User: The target is a DUF2147 domain-containing protein from Hyphomicrobiales.

Target sequence: MTTTLSMGAGRTGLAALAALLILGAGPASADPAGQWTTPKARVKISDCGGGLCATVIALNEPNDADGQPKVDRNNPDKAKQNRPIIGLSILTGMKPSGDQWLGRIYNPEDGRTYKAYVTEQGGALKVQGCALGGLVCKTQVWKRG

Starting antibody Fv: VH: QVQLQQSGADLVRPGASVKLSCTASGFTLTSYAMHWVKQRPEQGLEWIGRIRPSSGATKYAPKFQDKATLTADTSSNTAYLQLSSLTSEDTAVYYCGRESKAISWGQGTTLTVSS VL: DIVMTQSQKLMSTSVGDRVSITCKASQIILILVAWYQQKPGQSPKPLIYLASSRHTGVPDRFTGSGSGTDFTLTINNVQSDDLADYFCLQNFDDPLTFGAGTKLELK

A model of the two together, with the target as the first chain:
Amino acid sequence: MTTTLSMGAGRTGLAALAALLILGAGPASADPAGQWTTPKARVKISDCGGGLCATVIALNEPNDADGQPKVDRNNPDKAKQNRPIIGLSILTGMKPSGDQWLGRIYNPEDGRTYKAYVTEQGGALKVQGCALGGLVCKTQVWKRG
Amino acid sequence: QVQLQQSGADLVRPGASVKLSCTASGFTLTSYAMHWVKQRPEQGLEWIGRIRPSSGATKYAPKFQDKATLTADTSSNTAYLQLSSLTSEDTAVYYCGRESKAISWGQGTTLTVSS
Amino acid sequence: DIVMTQSQKLMSTSVGDRVSITCKASQIILILVAWYQQKPGQSPKPLIYLASSRHTGVPDRFTGSGSGTDFTLTINNVQSDDLADYFCLQNFDDPLTFGAGTKLELK
């Protein structure tokens, strides 16, 4: 079941006037804000300027082999290599586009940023990161909670 | 400069309604969630609710569900808090706040409800 | 609702000291805690978000720590300008809830 997202959560005409004044939900897609479980982490999607961001709030494996908190050591910018993974925004600039959300997803394992396509489906998020040229895409399913 | 300019102090009678405003400068409301809180000296800070102006989606704390209405006018870059059926318990300072990583608050509006 | 408890209501200190203000959540909230400073007659100002990240413009002498349920705001080298109320806020679950505050005063 695909929600065709347009103006207003309200489906009724007069409620649309009230909704525009009171709540006005239902335009774009389902709201991905909130907490989500990824394969390796728990993230919170929230407003962060210029769209929505997913920030790492917990890791399944929070420490490296030396027992130290994991850091962003594969970042191409050496000044960022010592920043903790917990607290890092890995998905940024998420804006509605049709029935999905488009943004950027950063992968700390390879230090690269990809175009992100995010779709809400049945209480889950399908998060797809694609390399330039569109030939390679990787997909994760994030579960609400 | 990022700023939230709130409407001035207001003195109102019990039973009335009031609409408090919060105008943003230096950023566009549609890029952030906006929060409202109530502060009283003996009760501290209480969260009223949040609105996402890009969609108009709202969430309220249960105790404010029938008291408060959050709206936003994106053309004027202004968020609003409407309080209905005012009583002396509504006397407080009210803050609006922009959520990015942290919530940054406006200067506050003092509301006094007195007969 | 998540209760945020600050057991210290009032703390007295001297310029140059190190002060630690604590906040305890009634359930696990991971790192979703912010710390605020509020001076008399002013709005709250953000100091720390995500338990340990400094908000823009906040001096290094303010540090936050903790995860789970126990959180600490540490002020190193206390300055006279640090006279204020300090409180925590959880943004883990709605409704957002605040600690009752810890007033820091200088002797």

Model: All structures and effects discussed here are a model's predictions, plausible but not verified by measurement.

User: Numbering each chain sequentially, what does heavy-chain S31G do?

Model: Ser31 grazes target Asp47, Gly49, Gly50 and Gly51. The substitution is expected to enhance affinity, so this variant becomes the parent. Glycine also makes only glancing contacts, but the pose shifts, perhaps because the loop gains flexibility.

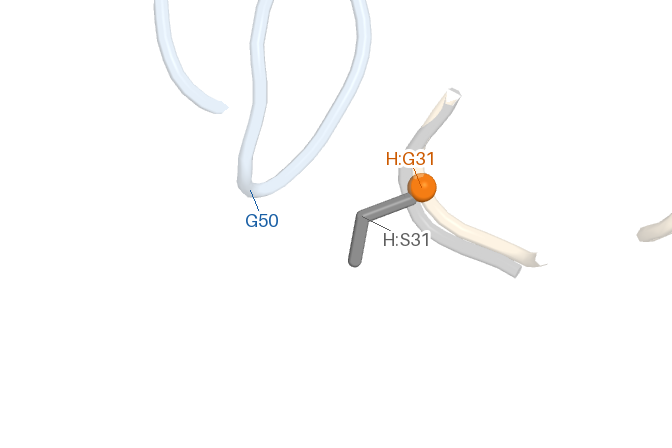
Heavy-chain S31G near target Gly50, with the old side chain gray, the new residue orange and the target blue. Dashes in these pictures mark polar contacts in a single prediction; only those that persist from model to model count as bonds in the text.

User: What about heavy-chain R52Y + S100N with light-chain F92V?

Model: Arg52 forms salt bridges with target Asp31 and Asp47, Ser100 brushes target Asp47 through Gly49, and Phe92 rests against target Gln35 and hydrogen-bonds to it through its backbone. Together the substitutions are expected to reduce affinity sharply, and the parent stays. No reliable pose emerges. Lost charge pairing is a plausible cause, though no substitution is isolated.

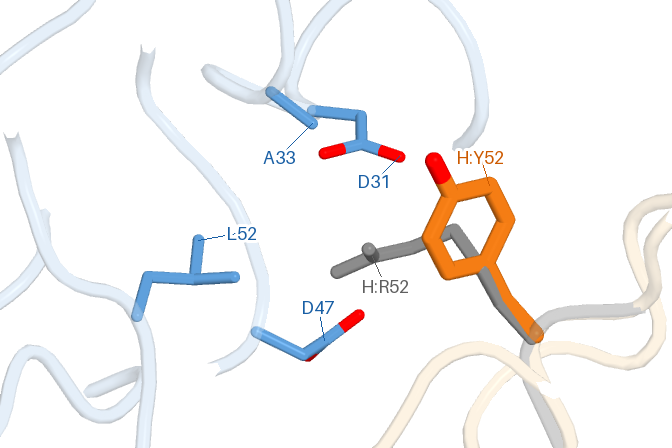
Heavy-chain R52Y overlaid on the parent's pose, near target Asp31 and Asp47.

User: And light-chain I31L?

Model: Ile31 nestles against target Ile57 and Ile86. Leucine is expected to reduce affinity greatly and is dropped. The model cannot place this variant with confidence, which suggests that this hydrophobic patch depends on isoleucine's branched shape.

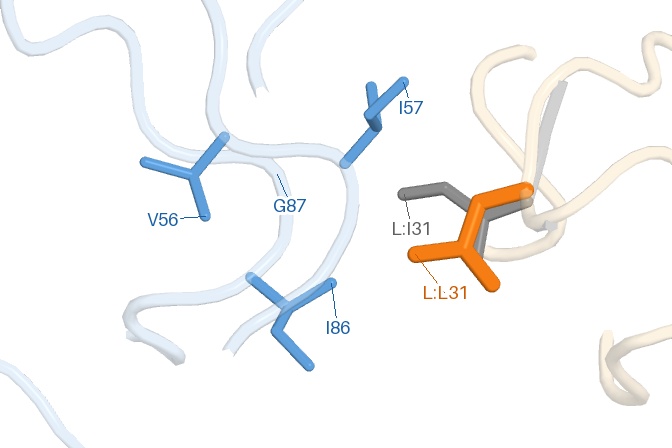
Light-chain I31L overlaid on the parent's pose, near target Ile57 and Ile86.

User: How does heavy-chain A33E + S100D fare?

Model: The Ala33 backbone hydrogen-bonds to target Asp47, while Ser100 only skims that region. The pair is expected to enhance affinity greatly and joins the parent. Asp100 lies against target Cys48 and hydrogen-bonds to the target's Gly49 backbone. Heavy-chain Tyr32 gains packing and a hydrogen bond at the target's Gly50 backbone, and heavy-chain Lys101 pairs backbone to backbone with target Asp47. These gains probably outweigh any repulsion from Glu33, which keeps its backbone bond but brings negative charge near that aspartate.

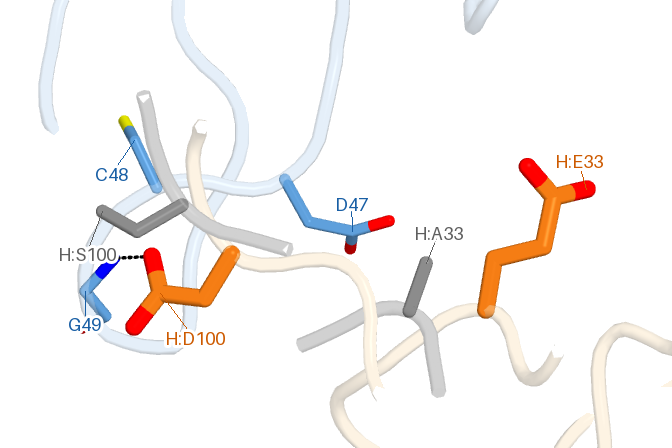
Heavy-chain A33E + S100D beside target Asp47, Cys48 and Gly49.

User: What happens with heavy-chain D100G?

Model: Asp100 engages target Cys48 and Gly49. Removing its side chain is expected to reduce affinity substantially, so aspartate stays. Glycine merely grazes target Asp47, and heavy-chain Tyr32 loses its packing against target Gly50. Asp100 apparently helps seat the heavy chain on this loop.

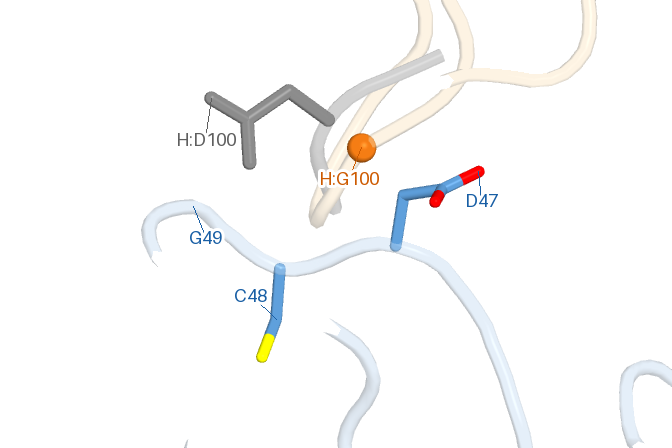
Heavy-chain D100G beside target Asp47, Cys48 and Gly49.

User: What does light-chain I31L do in the current parent?

Model: Ile31 still contacts target Ile57 and Ile86. Again leucine is expected to reduce affinity sharply and is discarded. The pose is uncertain, so the added heavy-chain contacts seem unable to compensate.

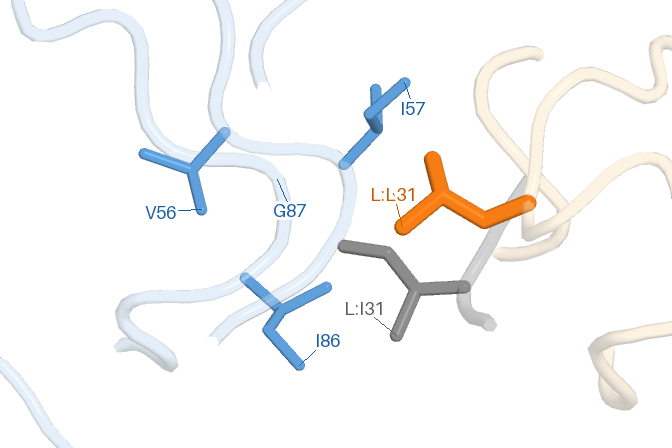
Light-chain I31L near target Val56, Ile57, Ile86 and Gly87.

User: And heavy-chain Y32H + R52K?

Model: Tyr32 leans on target Gly50 and bonds to its backbone, while Arg52 bridges target Asp31 and Asp47. This trial is expected to reduce affinity greatly, leaving the parent unchanged. Histidine makes only faint contacts, and lysine touches both aspartates but forms a salt bridge only with Asp47. Heavy-chain Lys101 also loses its hold on target Asp47 and Cys48. The smaller replacements may lack the necessary reach, though their effects cannot be separated.

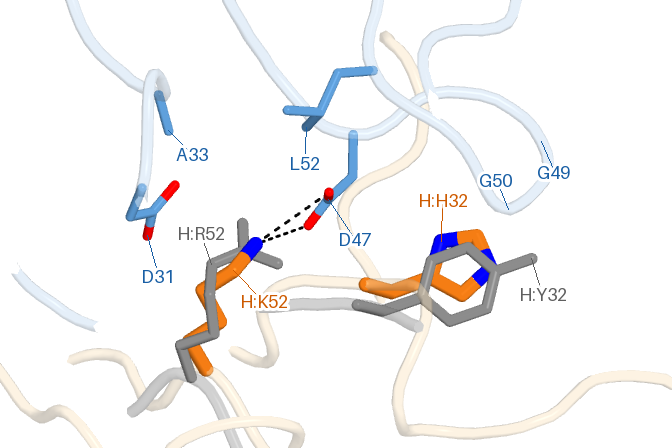
Heavy-chain Y32H + R52K near target Asp31, Asp47, Gly49 and Gly50.

User: What about heavy-chain R52G alone?

Model: Arg52 pairs with those two target aspartates. Glycine is expected to reduce affinity severely, so arginine remains. No dependable pose is found, implying that the positively charged side chain anchors the antibody to this acidic patch.

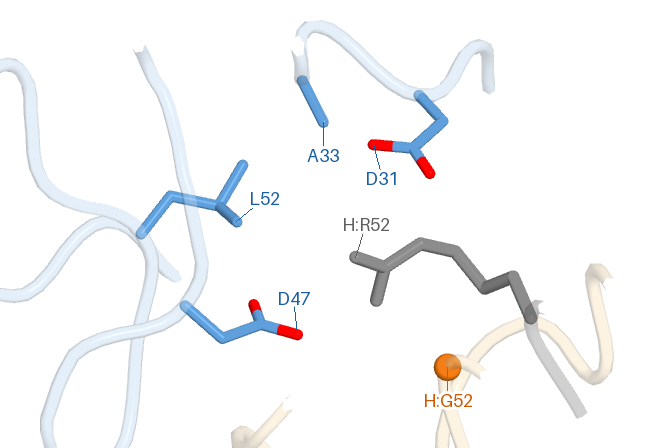
Heavy-chain R52G near target Asp31 and Asp47.

User: How about heavy-chain G31S + E33Y with light-chain I31D?

Model: Heavy-chain Gly31 skims target Asp47 and Gly50, the Glu33 backbone bonds to that aspartate, and light-chain Ile31 meets target Ile57 and Ile86. The combination, expected to reduce affinity greatly, is set aside. Its placement is unresolved. A charge against hydrophobic residues could be costly, but any of the three substitutions may contribute.

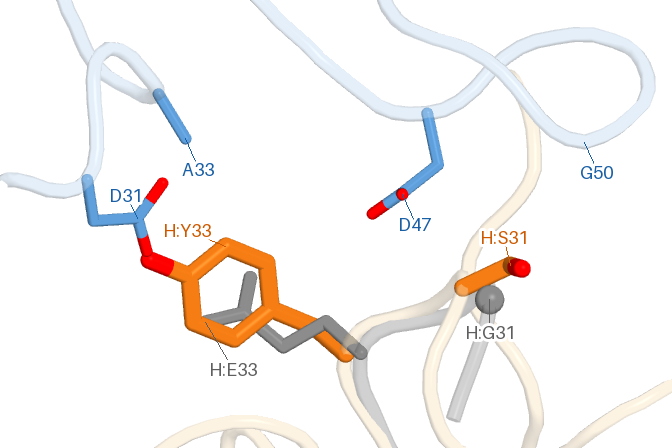
Heavy-chain G31S + E33Y overlaid on the parent's pose, near target Asp31, Asp47 and Gly50.

User: What does light-chain F92D do?

Model: Phe92 lies against target Gln35 and bonds to it through its backbone. Aspartate is expected to reduce affinity substantially and is not kept. It retains the backbone bond and even adds a hydrogen bond to that glutamine, so the ring's packing is probably worth more than the new polar contact.

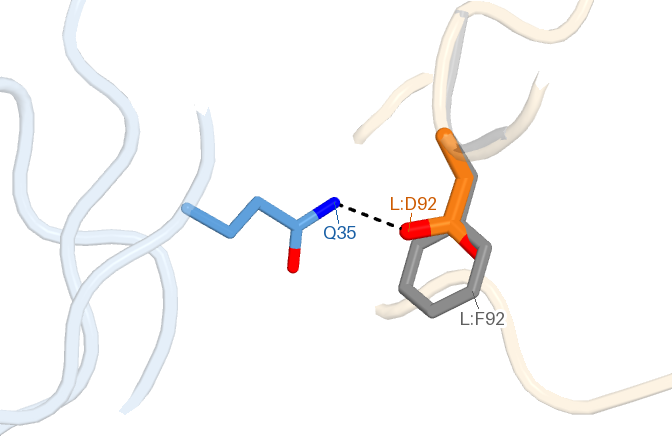
Light-chain F92D at target Gln35, with the parent overlaid on the new pose.

User: And light-chain L30Q + N91T?

Model: Leu30 covers target Ile57 and Ala58, and Asn91 bonds to target Lys44 through both backbone and side chain. The parent stays, because this pair is expected to reduce affinity sharply. Gln30 keeps only the Ile57 contact and Thr91 only the backbone bond. Either loss could be responsible.

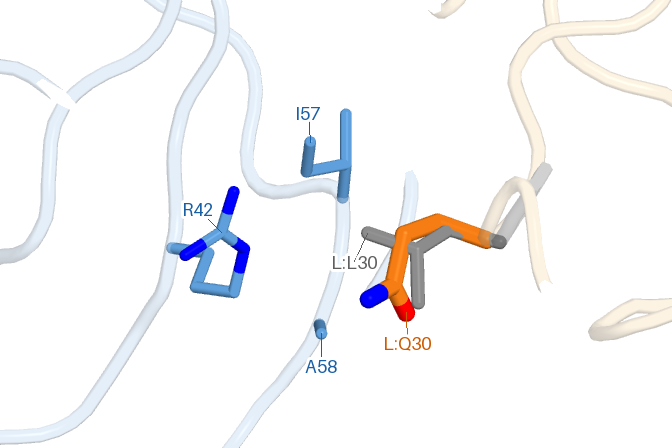
Light-chain L30Q near target Arg42, Ile57 and Ala58.

User: What follows from heavy-chain E99N + K101R with light-chain V33L?

Model: Glu99 brushes target Ser46 and Asp47, Lys101 holds target Asp47 and Cys48, and Val33 has no consistent target contact. The trio is expected to enhance affinity and is carried forward. Asn99 hydrogen-bonds to target Asp47, Arg101 preserves lysine's contacts, and Leu33 gains none. Trading a like charge for a hydrogen bond may explain the gain, although no variant isolates E99N.

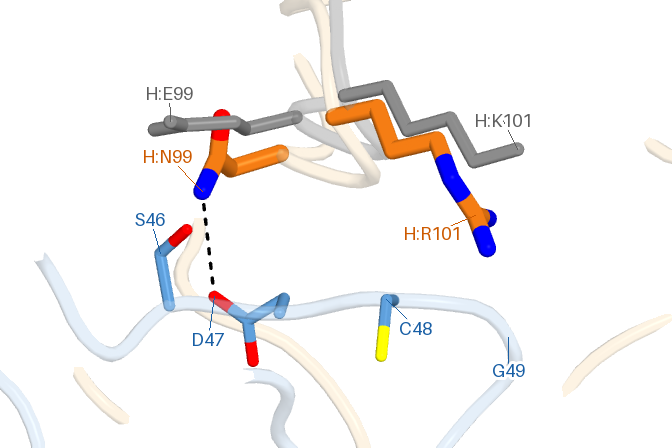
Heavy-chain E99N + K101R beside target Ser46 through Gly49.

User: What about heavy-chain S55V?

Model: Ser55 makes no lasting contact with the target. Valine is expected to leave affinity about the same and is not adopted. It grazes target Asp31, while heavy-chain Tyr32 loses packing against target Gly49, apparently with little net effect.

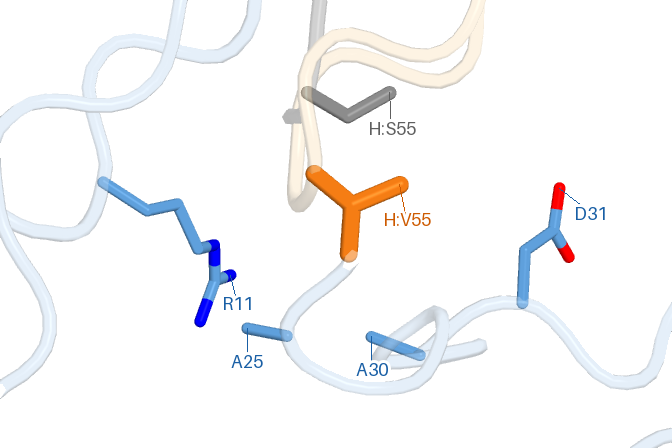
Heavy-chain S55V with target Arg11, Ala25, Ala30 and Asp31.

User: And heavy-chain Y32I with light-chain L50T + F92V?

Model: Tyr32 lies across target Gly49 and Gly50, bonding to the latter's backbone; Leu50 meets target Thr55, and Phe92 holds target Gln35. These substitutions are expected to reduce affinity greatly, so the parent stands. Ile32 only brushes target Asp47, Thr50 loses steady contact, and Val92 keeps just the backbone bond. Lost packing is the likely cause, though each position's share is unknown.

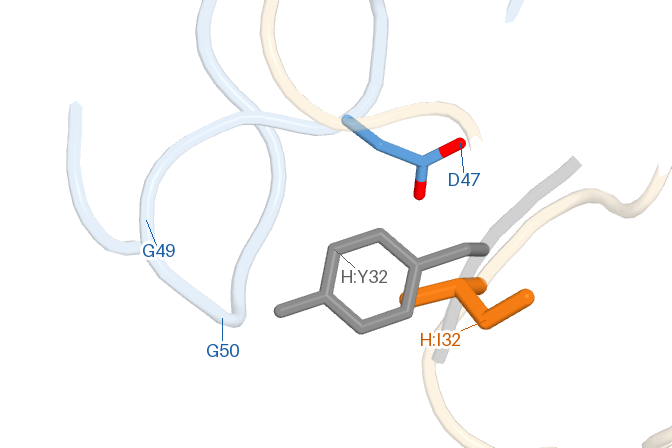
Heavy-chain Y32I near target Asp47, Gly49 and Gly50.

User: Which design is best overall, and what does this target want?

Model: The best carries heavy-chain S31G + A33E + E99N + S100D + K101R and light-chain V33L. This set is expected to enhance affinity greatly over the start, and the interface is confidently modelled.

Its sequence: VH: QVQLQQSGADLVRPGASVKLSCTASGFTLTGYEMHWVKQRPEQGLEWIGRIRPSSGATKYAPKFQDKATLTADTSSNTAYLQLSSLTSEDTAVYYCGRNDRAISWGQGTTLTVSS VL: DIVMTQSQKLMSTSVGDRVSITCKASQIILILLAWYQQKPGQSPKPLIYLASSRHTGVPDRFTGSGSGTDFTLTINNVQSDDLADYFCLQNFDDPLTFGAGTKLELK

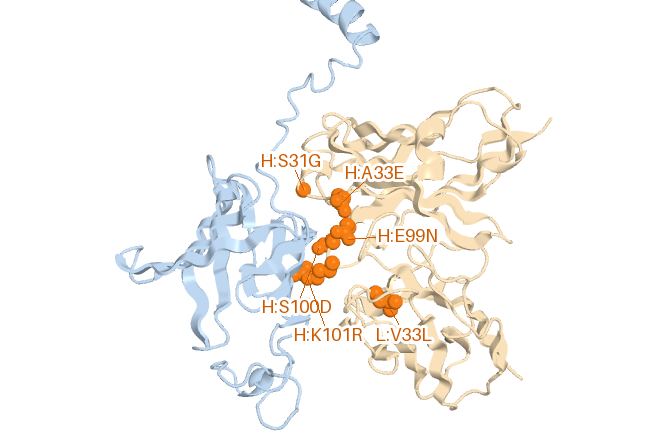
The whole final complex, with the target pale blue, the binder pale orange and side chains that differ from the start as orange spheres.

In the heavy chain, the predictions favor Arg52 bridging target Asp31 and Asp47, and Asp100 hydrogen-bonding to the target's Gly49 backbone. They also favor glycine at 31 and, judging only from combined substitutions, tyrosine at 32 and a neutral hydrogen-bonding residue at 99. Positions 33 and 101 hold target Asp47 through their backbones.

In the light chain, they favor branched, hydrophobic Ile31 against target Ile57 and Ile86, and aromatic Phe92 against target Gln35. Light-chain leucines at 30, 32 and 50 add packing, while Asn91 bonds to target Lys44.

The predictions argue against stripping the side chains from heavy-chain Arg52 or Asp100, trading the light-chain Phe92 ring for a negative charge, or assuming that leucine can stand in for light-chain Ile31.